# Reading an antibody interface with an ArsR family regulator

The target is an ArsR family transcriptional regulator from Nitrobacteraceae.

Target sequence: MFDADNQNSQLLLTNALQALANANTRKIVELLAEGPRSSHELVQVLDSSGEKIRAAMQILQTVGLVSEGKSREGTVYLFNPAGLNLARSWLDRVNFIVDGLGQ

Starting antibody Fv, numbered sequentially along each chain: VH: EVQLVQSGAEVKKPGASVKVSCKASGYKFRTHDIHWVRQAPGQGLEWIGGIVIVVDIPKYRQKFQGRVTMTADTSTSTVYMELSSLRSEDTAVYYCARPRWLATYVDDPDNIEVWGQGTLVTVSS VL: DVQVTQSPSSLSASVGDRVTITCRSSQSLQDDFGVNHLSWYLHKPGKAPQLLIYEASTRASGVPDRFSGSGSGTDFTLTISSLQPEDFATYYCMQYYAYPFTFGQGTKVEIK

Here is the predicted structure of the unmutated complex.
Amino acid sequence: MFDADNQNSQLLLTNALQALANANTRKIVELLAEGPRSSHELVQVLDSSGEKIRAAMQILQTVGLVSEGKSREGTVYLFNPAGLNLARSWLDRVNFIVDGLGQ
Amino acid sequence: EVQLVQSGAEVKKPGASVKVSCKASGYKFRTHDIHWVRQAPGQGLEWIGGIVIVVDIPKYRQKFQGRVTMTADTSTSTVYMELSSLRSEDTAVYYCARPRWLATYVDDPDNIEVWGQGTLVTVSS
Amino acid sequence: DVQVTQSPSSLSASVGDRVTITCRSSQSLQDDFGVNHLSWYLHKPGKAPQLLIYEASTRASGVPDRFSGSGSGTDFTLTISSLQPEDFATYYCMQYYAYPFTFGQGTKVEIK
Repeated sequence: MFDADNQNSQLLLTNALQALANANTRKIVELLAEGPRSSHELVQVLDSSGEKIRAAMQILQTVGLVSEGKSREGTVYLFNPAGLNLARSWLDRVNFIVDGLGQ
Repeated sequence: EVQLVQSGAEVKKPGASVKVSCKASGYKFRTHDIHWVRQAPGQGLEWIGGIVIVVDIPKYRQKFQGRVTMTADTSTSTVYMELSSLRSEDTAVYYCARPRWLATYVDDPDNIEVWGQGTLVTVSS
Repeated sequence: DVQVTQSPSSLSASVGDRVTITCRSSQSLQDDFGVNHLSWYLHKPGKAPQLLIYEASTRASGVPDRFSGSGSGTDFTLTISSLQPEDFATYYCMQYYAYPFTFGQGTKVEIK
């Protein structure tokens, strides 16, 4: 159970929104939403570097949007939809206020 | 069943353009990329490009850059390859293909490579 | 671009022969997880290419046991342990480590 007024929850919301403010980070989330990916696959698709992809993964893991999975010989990345909960709830709350004003 | 069905043969003059379609069925269209491969008479297989449909990112071989456009229409589950400024050496059979999911860690019996039937494009004066 | 080169460009063989085709890459095709991004294809005139082997050594669904792939990094081998009449075709390796993906020039396997 999250308390939306908790200072920790506000920090987590800010961090999630900051992570999603980057176009490449959003593309990573979109790719992972369709299935697991390795860093190599993300480098290929996004024409990026291993260093940049690892840095993006650290950010996405910290905000709970991505986790690591096990493979036979290494790590794959997995999307965690629960990591969107704070951002989605905040957006829903704003939309509800706006809808109430139009009534 | 997974299928890729391509548009019919085309005859074109030098300098024209051709647009080949590849209609996908039997799977969730966005889950896999579509690649295009051609074979000219007496030549080997040549990768032209592909499109990462989920994020709408095309990838082209450099020799085709500026002449090829690959697009996806999710509403019709169809990928298009348009090749412009045609030359006689562009005469070939053009294939679309759905590669398997690249990550070896997904065990799905429908994760197989599928090829279209091929489209002959003839460029002659 | 990553180049892949096949050897030999052609060979003559009889039904039952052991056939070996090599593919060499201009750079390593092995990723950080140890997976080699190299596939082998069979192609006959008038038909779409058929995937035989992916990840250097994994047989695609429905491909007979006589086909095997080996190697890592830059050097790869396709082996047909006992050639069958339907195996007379042109074989291609393809790297999918980096865009643009590239095919080898092909190896034509002809009946002796």

Every structure and every effect on binding described here is a computed prediction, not a measurement.

## 1. Heavy R30→T

With heavy R30→T, predicted binding stays about where it was. In CDR-H1, arginine's salt bridge with target E34 gives way to a hydrogen bond from threonine, and heavy A103 gains contact with target P36. The new interactions may offset the lost charge pair. The starting design remains the baseline.

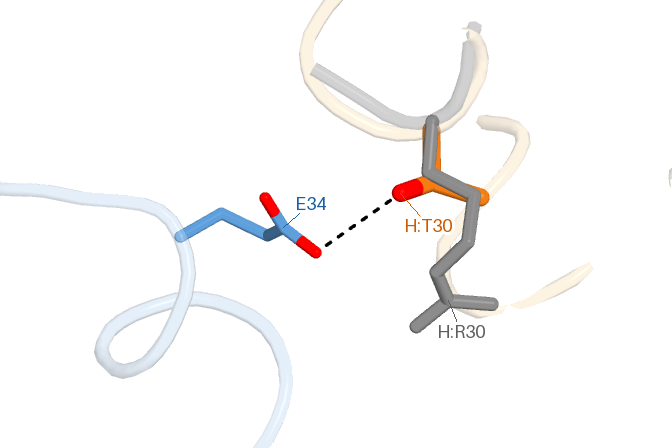
Heavy R30→T beside target E34, with the old side chain gray, the new one orange and the target blue. In every panel, a dashed line is a polar contact in that particular model; the text goes by what most predictions agree on, which may be fewer bonds.

## 2. Heavy R30→T + heavy T31→S

If heavy R30→T + heavy T31→S is tested, it is expected to come out ahead of the baseline. Heavy T30 again trades the salt bridge for a hydrogen bond to target E34, which heavy position 31 only grazes before and after.

Since the first change was neutral alone, the gain points to serine, at least in this pairing. Losing a methyl group might ease the loop's fit, though the contacts show no cause. Both changes enter the baseline.

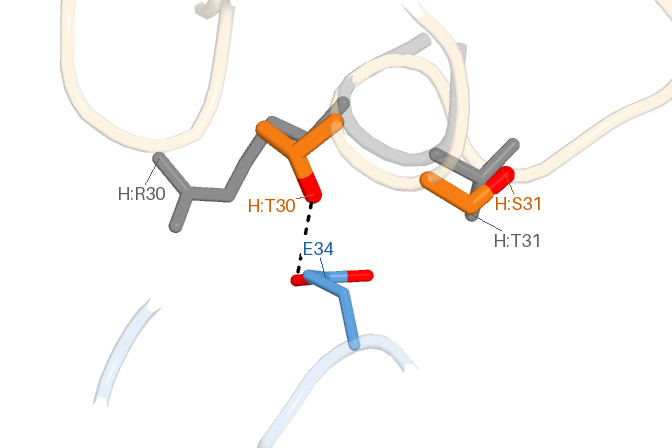
Heavy R30→T + heavy T31→S beside target E34.

## 3. Heavy I57→L

The predicted effect of heavy I57→L on binding, judged against the baseline, is a reduction. This CDR-H2 isoleucine brushes target K27, V45 and L46, while the leucine candidate cannot be placed reliably. The side chains are isomers, so the position of the branch may matter even at a light contact. Isoleucine stays.

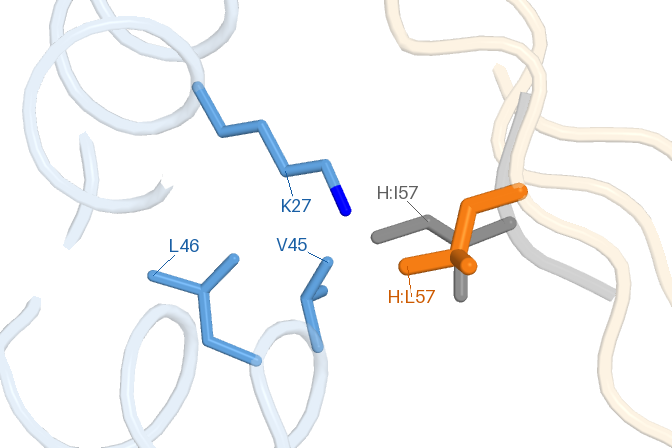
Heavy I57→L with target K27, V45 and L46.

## 4. Light Y54→E

The light Y54→E candidate is modelled to engage the target less strongly than the baseline does. The framework tyrosine just reaches target R72, and glutamate holds no consistent contact. An acid near an arginine suggests a salt bridge, but this shorter side chain may lack the reach. The change is dropped.

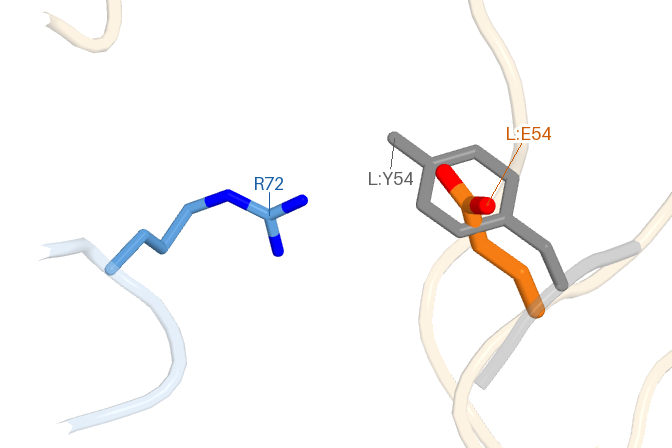
Light Y54→E near target R72.

## 5. Heavy R100→H + light Y99→V

When it comes to heavy R100→H + light Y99→V, predicted binding gets much worse. In the baseline, heavy R100 of CDR-H3 sits near the similarly charged target R72, and light Y99 of CDR-L3 rests against target Q44. The candidate has no dependable pose. Losing the ring could outweigh any relief from repulsion, but neither change can be blamed separately, and neither is kept.

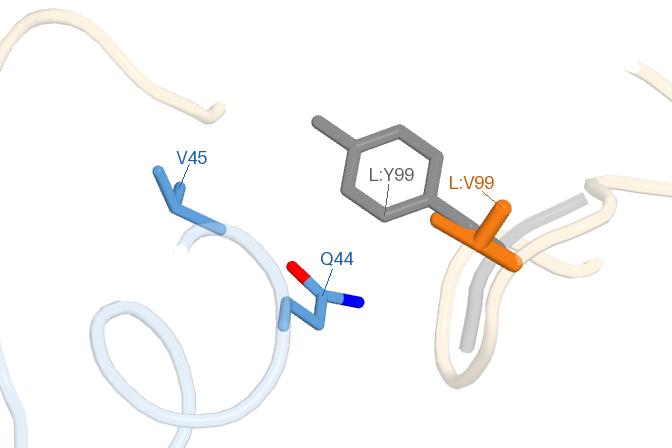
Light Y99→V with target Q44 and V45.

## 6. Light Y97→E

Light Y97→E is expected to finish far behind the baseline. This CDR-L3 tyrosine lies against target H40 and makes backbone hydrogen bonds to target H40 and Q44. With glutamate, the binding arrangement is uncertain. Glutamate has the same backbone atoms, so the ring probably supplies packing that helps position them. Tyrosine stays.

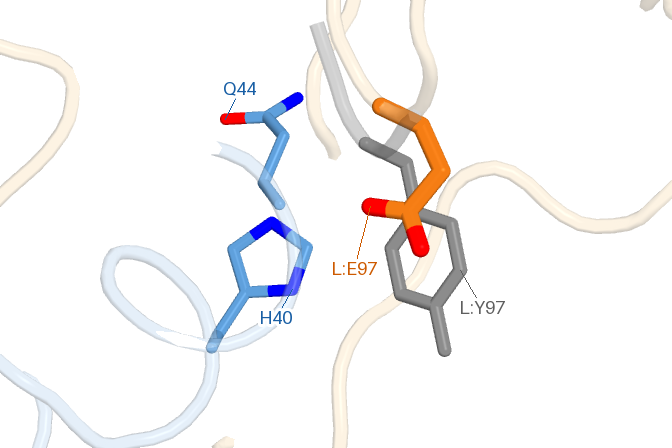
Light Y97→E with target H40 and Q44.

## 7. Heavy K59→Y

The computed effect of heavy K59→Y is a large loss of binding relative to the baseline. The CDR-H2 lysine hydrogen bonds to the backbone of target Q44 and V45 while leaning on V45. No trustworthy pose emerges for tyrosine. A flexible chain tipped with an amine suits backbone carbonyls, and a rigid ring probably cannot copy that geometry. Lysine is retained.

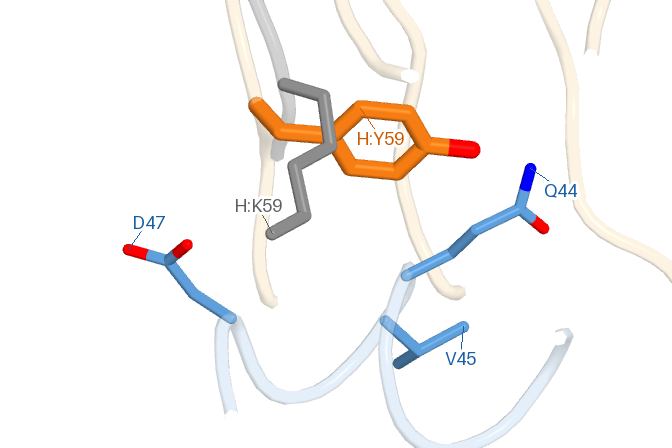
Heavy K59→Y laid onto the earlier design's pose, with target Q44, V45 and D47.

## 8. Heavy W101→Y

The heavy W101→Y candidate is predicted to engage the target about as strongly as the baseline. The CDR-H3 tryptophan spreads across target E34, G35, P36 and R37, whereas tyrosine keeps no persistent contact. The contacts do not explain why this costs so little, a reminder that a broad footprint need not be essential. The baseline keeps tryptophan.

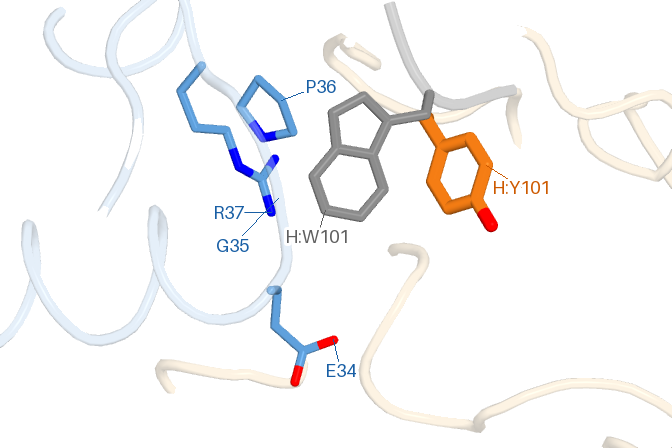
Heavy W101→Y with target E34, G35, P36 and R37.

## 9. Light Y96→F

With light Y96→F, predicted binding falls far below the baseline. The CDR-L3 tyrosine makes a backbone hydrogen bond to target Q44, and the phenylalanine candidate cannot be positioned with confidence. Only a hydroxyl is removed, which that bond does not use. It might support the antibody's own loop structure, but that is conjecture. Tyrosine stays.

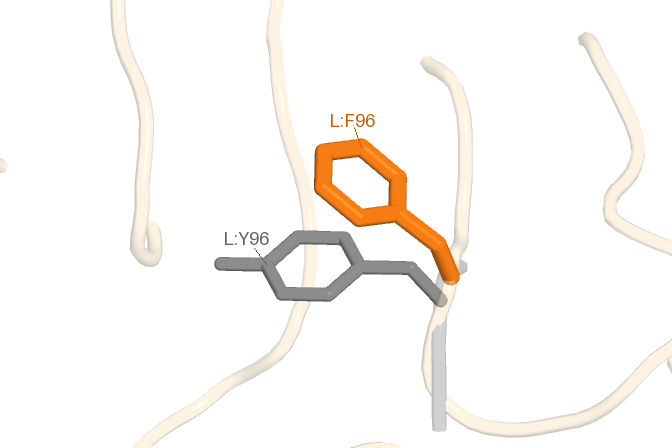
Light Y96→F, with no target residue close enough to be drawn.

## 10. Heavy S31→D

If heavy S31→D is tested, the prediction puts it far behind the baseline. Serine sits at the edge of target E34, and aspartate leaves the pose unresolved. Repulsion between neighbouring acids is a plausible reason, since charge acts beyond direct contact. Serine is kept.

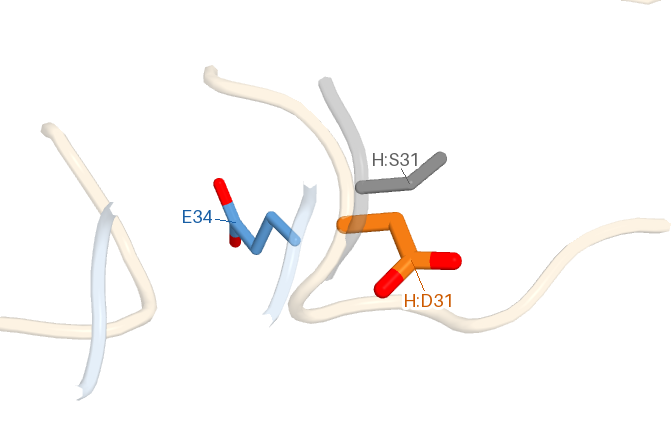
Heavy S31→D beside target E34.

## 11. Light F33→D

The predicted effect of light F33→D on binding, judged against the baseline, is an improvement. In CDR-L1, phenylalanine contacts target G74 and T75, while aspartate touches only G74. No new salt bridge accounts for the gain, but a small polar group may fit this spot more comfortably than a ring. This candidate becomes the baseline.

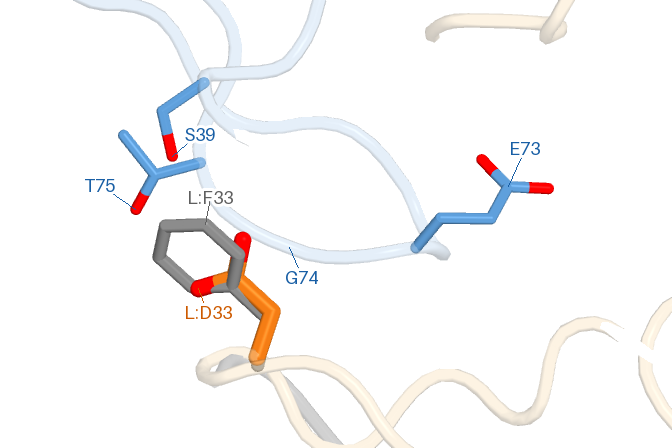
Light F33→D with target S39, E73, G74 and T75.

## 12. Light D33→Y

The light D33→Y candidate is modelled to bind less strongly than the new baseline. Contact shifts from target G74 to T75 as a ring returns. Both aromatics tried here trail aspartate, suggesting that small size or negative charge matters more than reaching target T75. Aspartate stays.

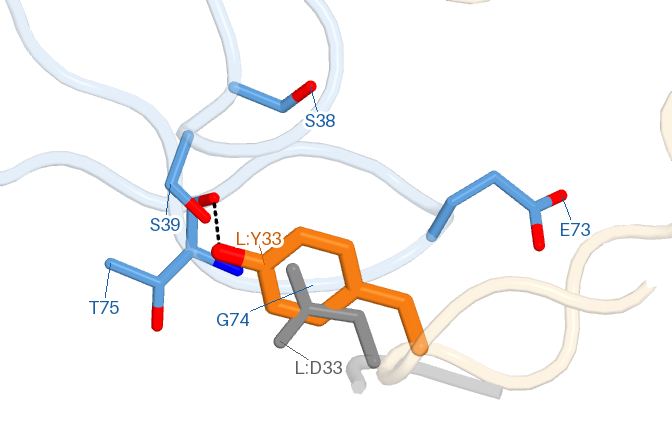
Light D33→Y with target S38, S39, E73, G74 and T75.

## 13. Heavy S31→E + heavy Y105→F

For heavy S31→E + heavy Y105→F, predicted binding gets worse than the baseline. Where serine skimmed target E34, glutamate brings a like charge close. In CDR-H3, tyrosine scarcely met target K70, while phenylalanine settles against target P36, K70, S71 and V76. Target R72 also switches its salt bridge from light E55 to heavy D107.

Repulsion may outweigh the added packing, which would agree with candidate 10, but these two changes are not tested separately. Neither is carried forward.

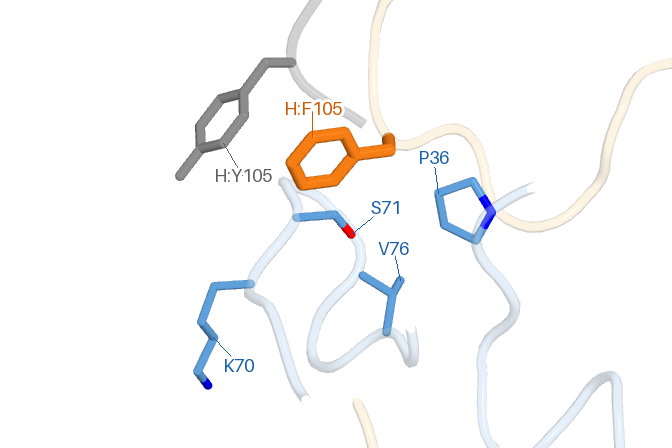
Heavy Y105→F with target P36, K70, S71 and V76, the old binder laid onto the new pose.

## 14. Heavy V55→H

Heavy V55→H is expected to come out far behind the baseline. The CDR-H2 valine nestles against target K27 and L31 on a helix, and histidine yields no reliable placement. Leucine and the hydrocarbon stem of lysine offer a nonpolar surface, probably a poor match for a larger, polar ring. Valine stays.

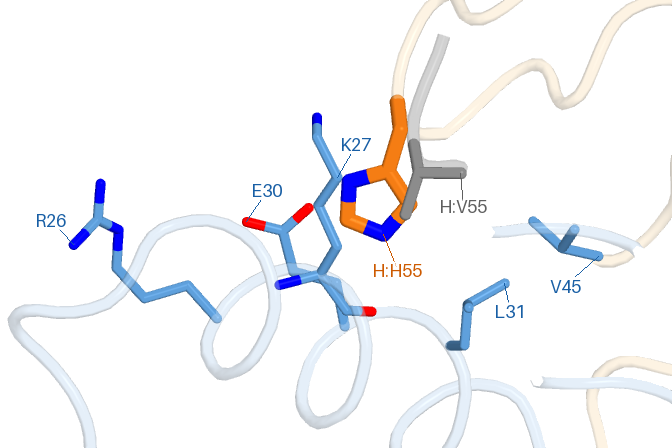
Heavy V55→H laid onto the earlier design's pose, with target R26, K27, E30, L31 and V45.

## 15. Heavy V52→Y

The computed effect of heavy V52→Y is an improvement in binding over the baseline. At this CDR-H2 position, both side chains rest on target V45. Tyrosine may cover that nonpolar helical residue more fully, although an unchanged contact partner leaves the reason open. The change is kept.

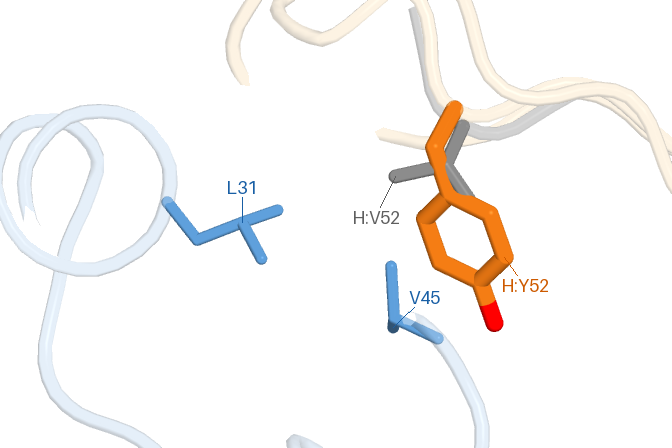
Heavy V52→Y with target L31 and V45.

## The resulting design and what the target wants

The best design is candidate 15, carrying heavy R30→T + heavy T31→S + heavy V52→Y + light F33→D. Its predicted binding is far better than the start's, and its interface is modelled with moderate confidence.

Final sequence: VH: EVQLVQSGAEVKKPGASVKVSCKASGYKFTSHDIHWVRQAPGQGLEWIGGIYIVVDIPKYRQKFQGRVTMTADTSTSTVYMELSSLRSEDTAVYYCARPRWLATYVDDPDNIEVWGQGTLVTVSS VL: DVQVTQSPSSLSASVGDRVTITCRSSQSLQDDDGVNHLSWYLHKPGKAPQLLIYEASTRASGVPDRFSGSGSGTDFTLTISSLQPEDFATYYCMQYYAYPFTFGQGTKVEIK

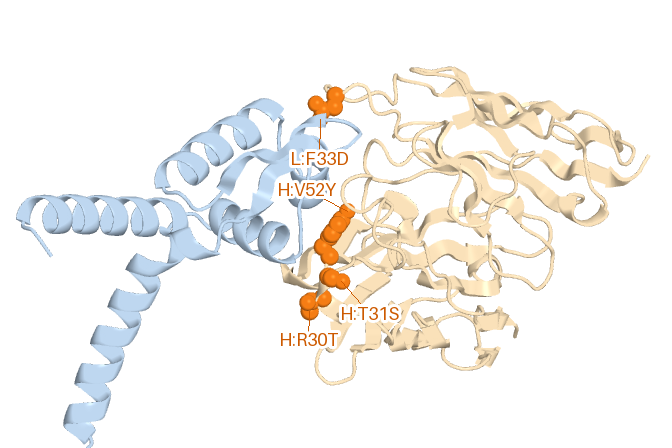
The whole final complex, with the target pale blue, the binder pale orange and side chains that differ from the start as orange spheres.

The predictions favor a largely nonpolar CDR-H2 against the target's helices: heavy Y52 on target V45, compact heavy V54 and V55 around target L31, and heavy I57 on target K27. Heavy K59 adds a flexible donor for the backbone of target Q44 and V45. Around target H40 and Q44, they favor keeping light Y96 and Y97, and probably light Y99, which is changed only in a pair.

Near target E34, small hydroxyl residues at heavy 30 and 31 are favored, with heavy K28 supplying a salt bridge in the final model. Light 33 does better with aspartate than with either aromatic tried, while heavy 101 accepts tryptophan or tyrosine.

The predictions argue against acids at heavy 31, light 54 and light 97, histidine at heavy 55 and tyrosine at heavy 59. Even conservative changes deserve caution, since leucine at heavy 57 lowers predicted binding and phenylalanine at light 96 lowers it sharply.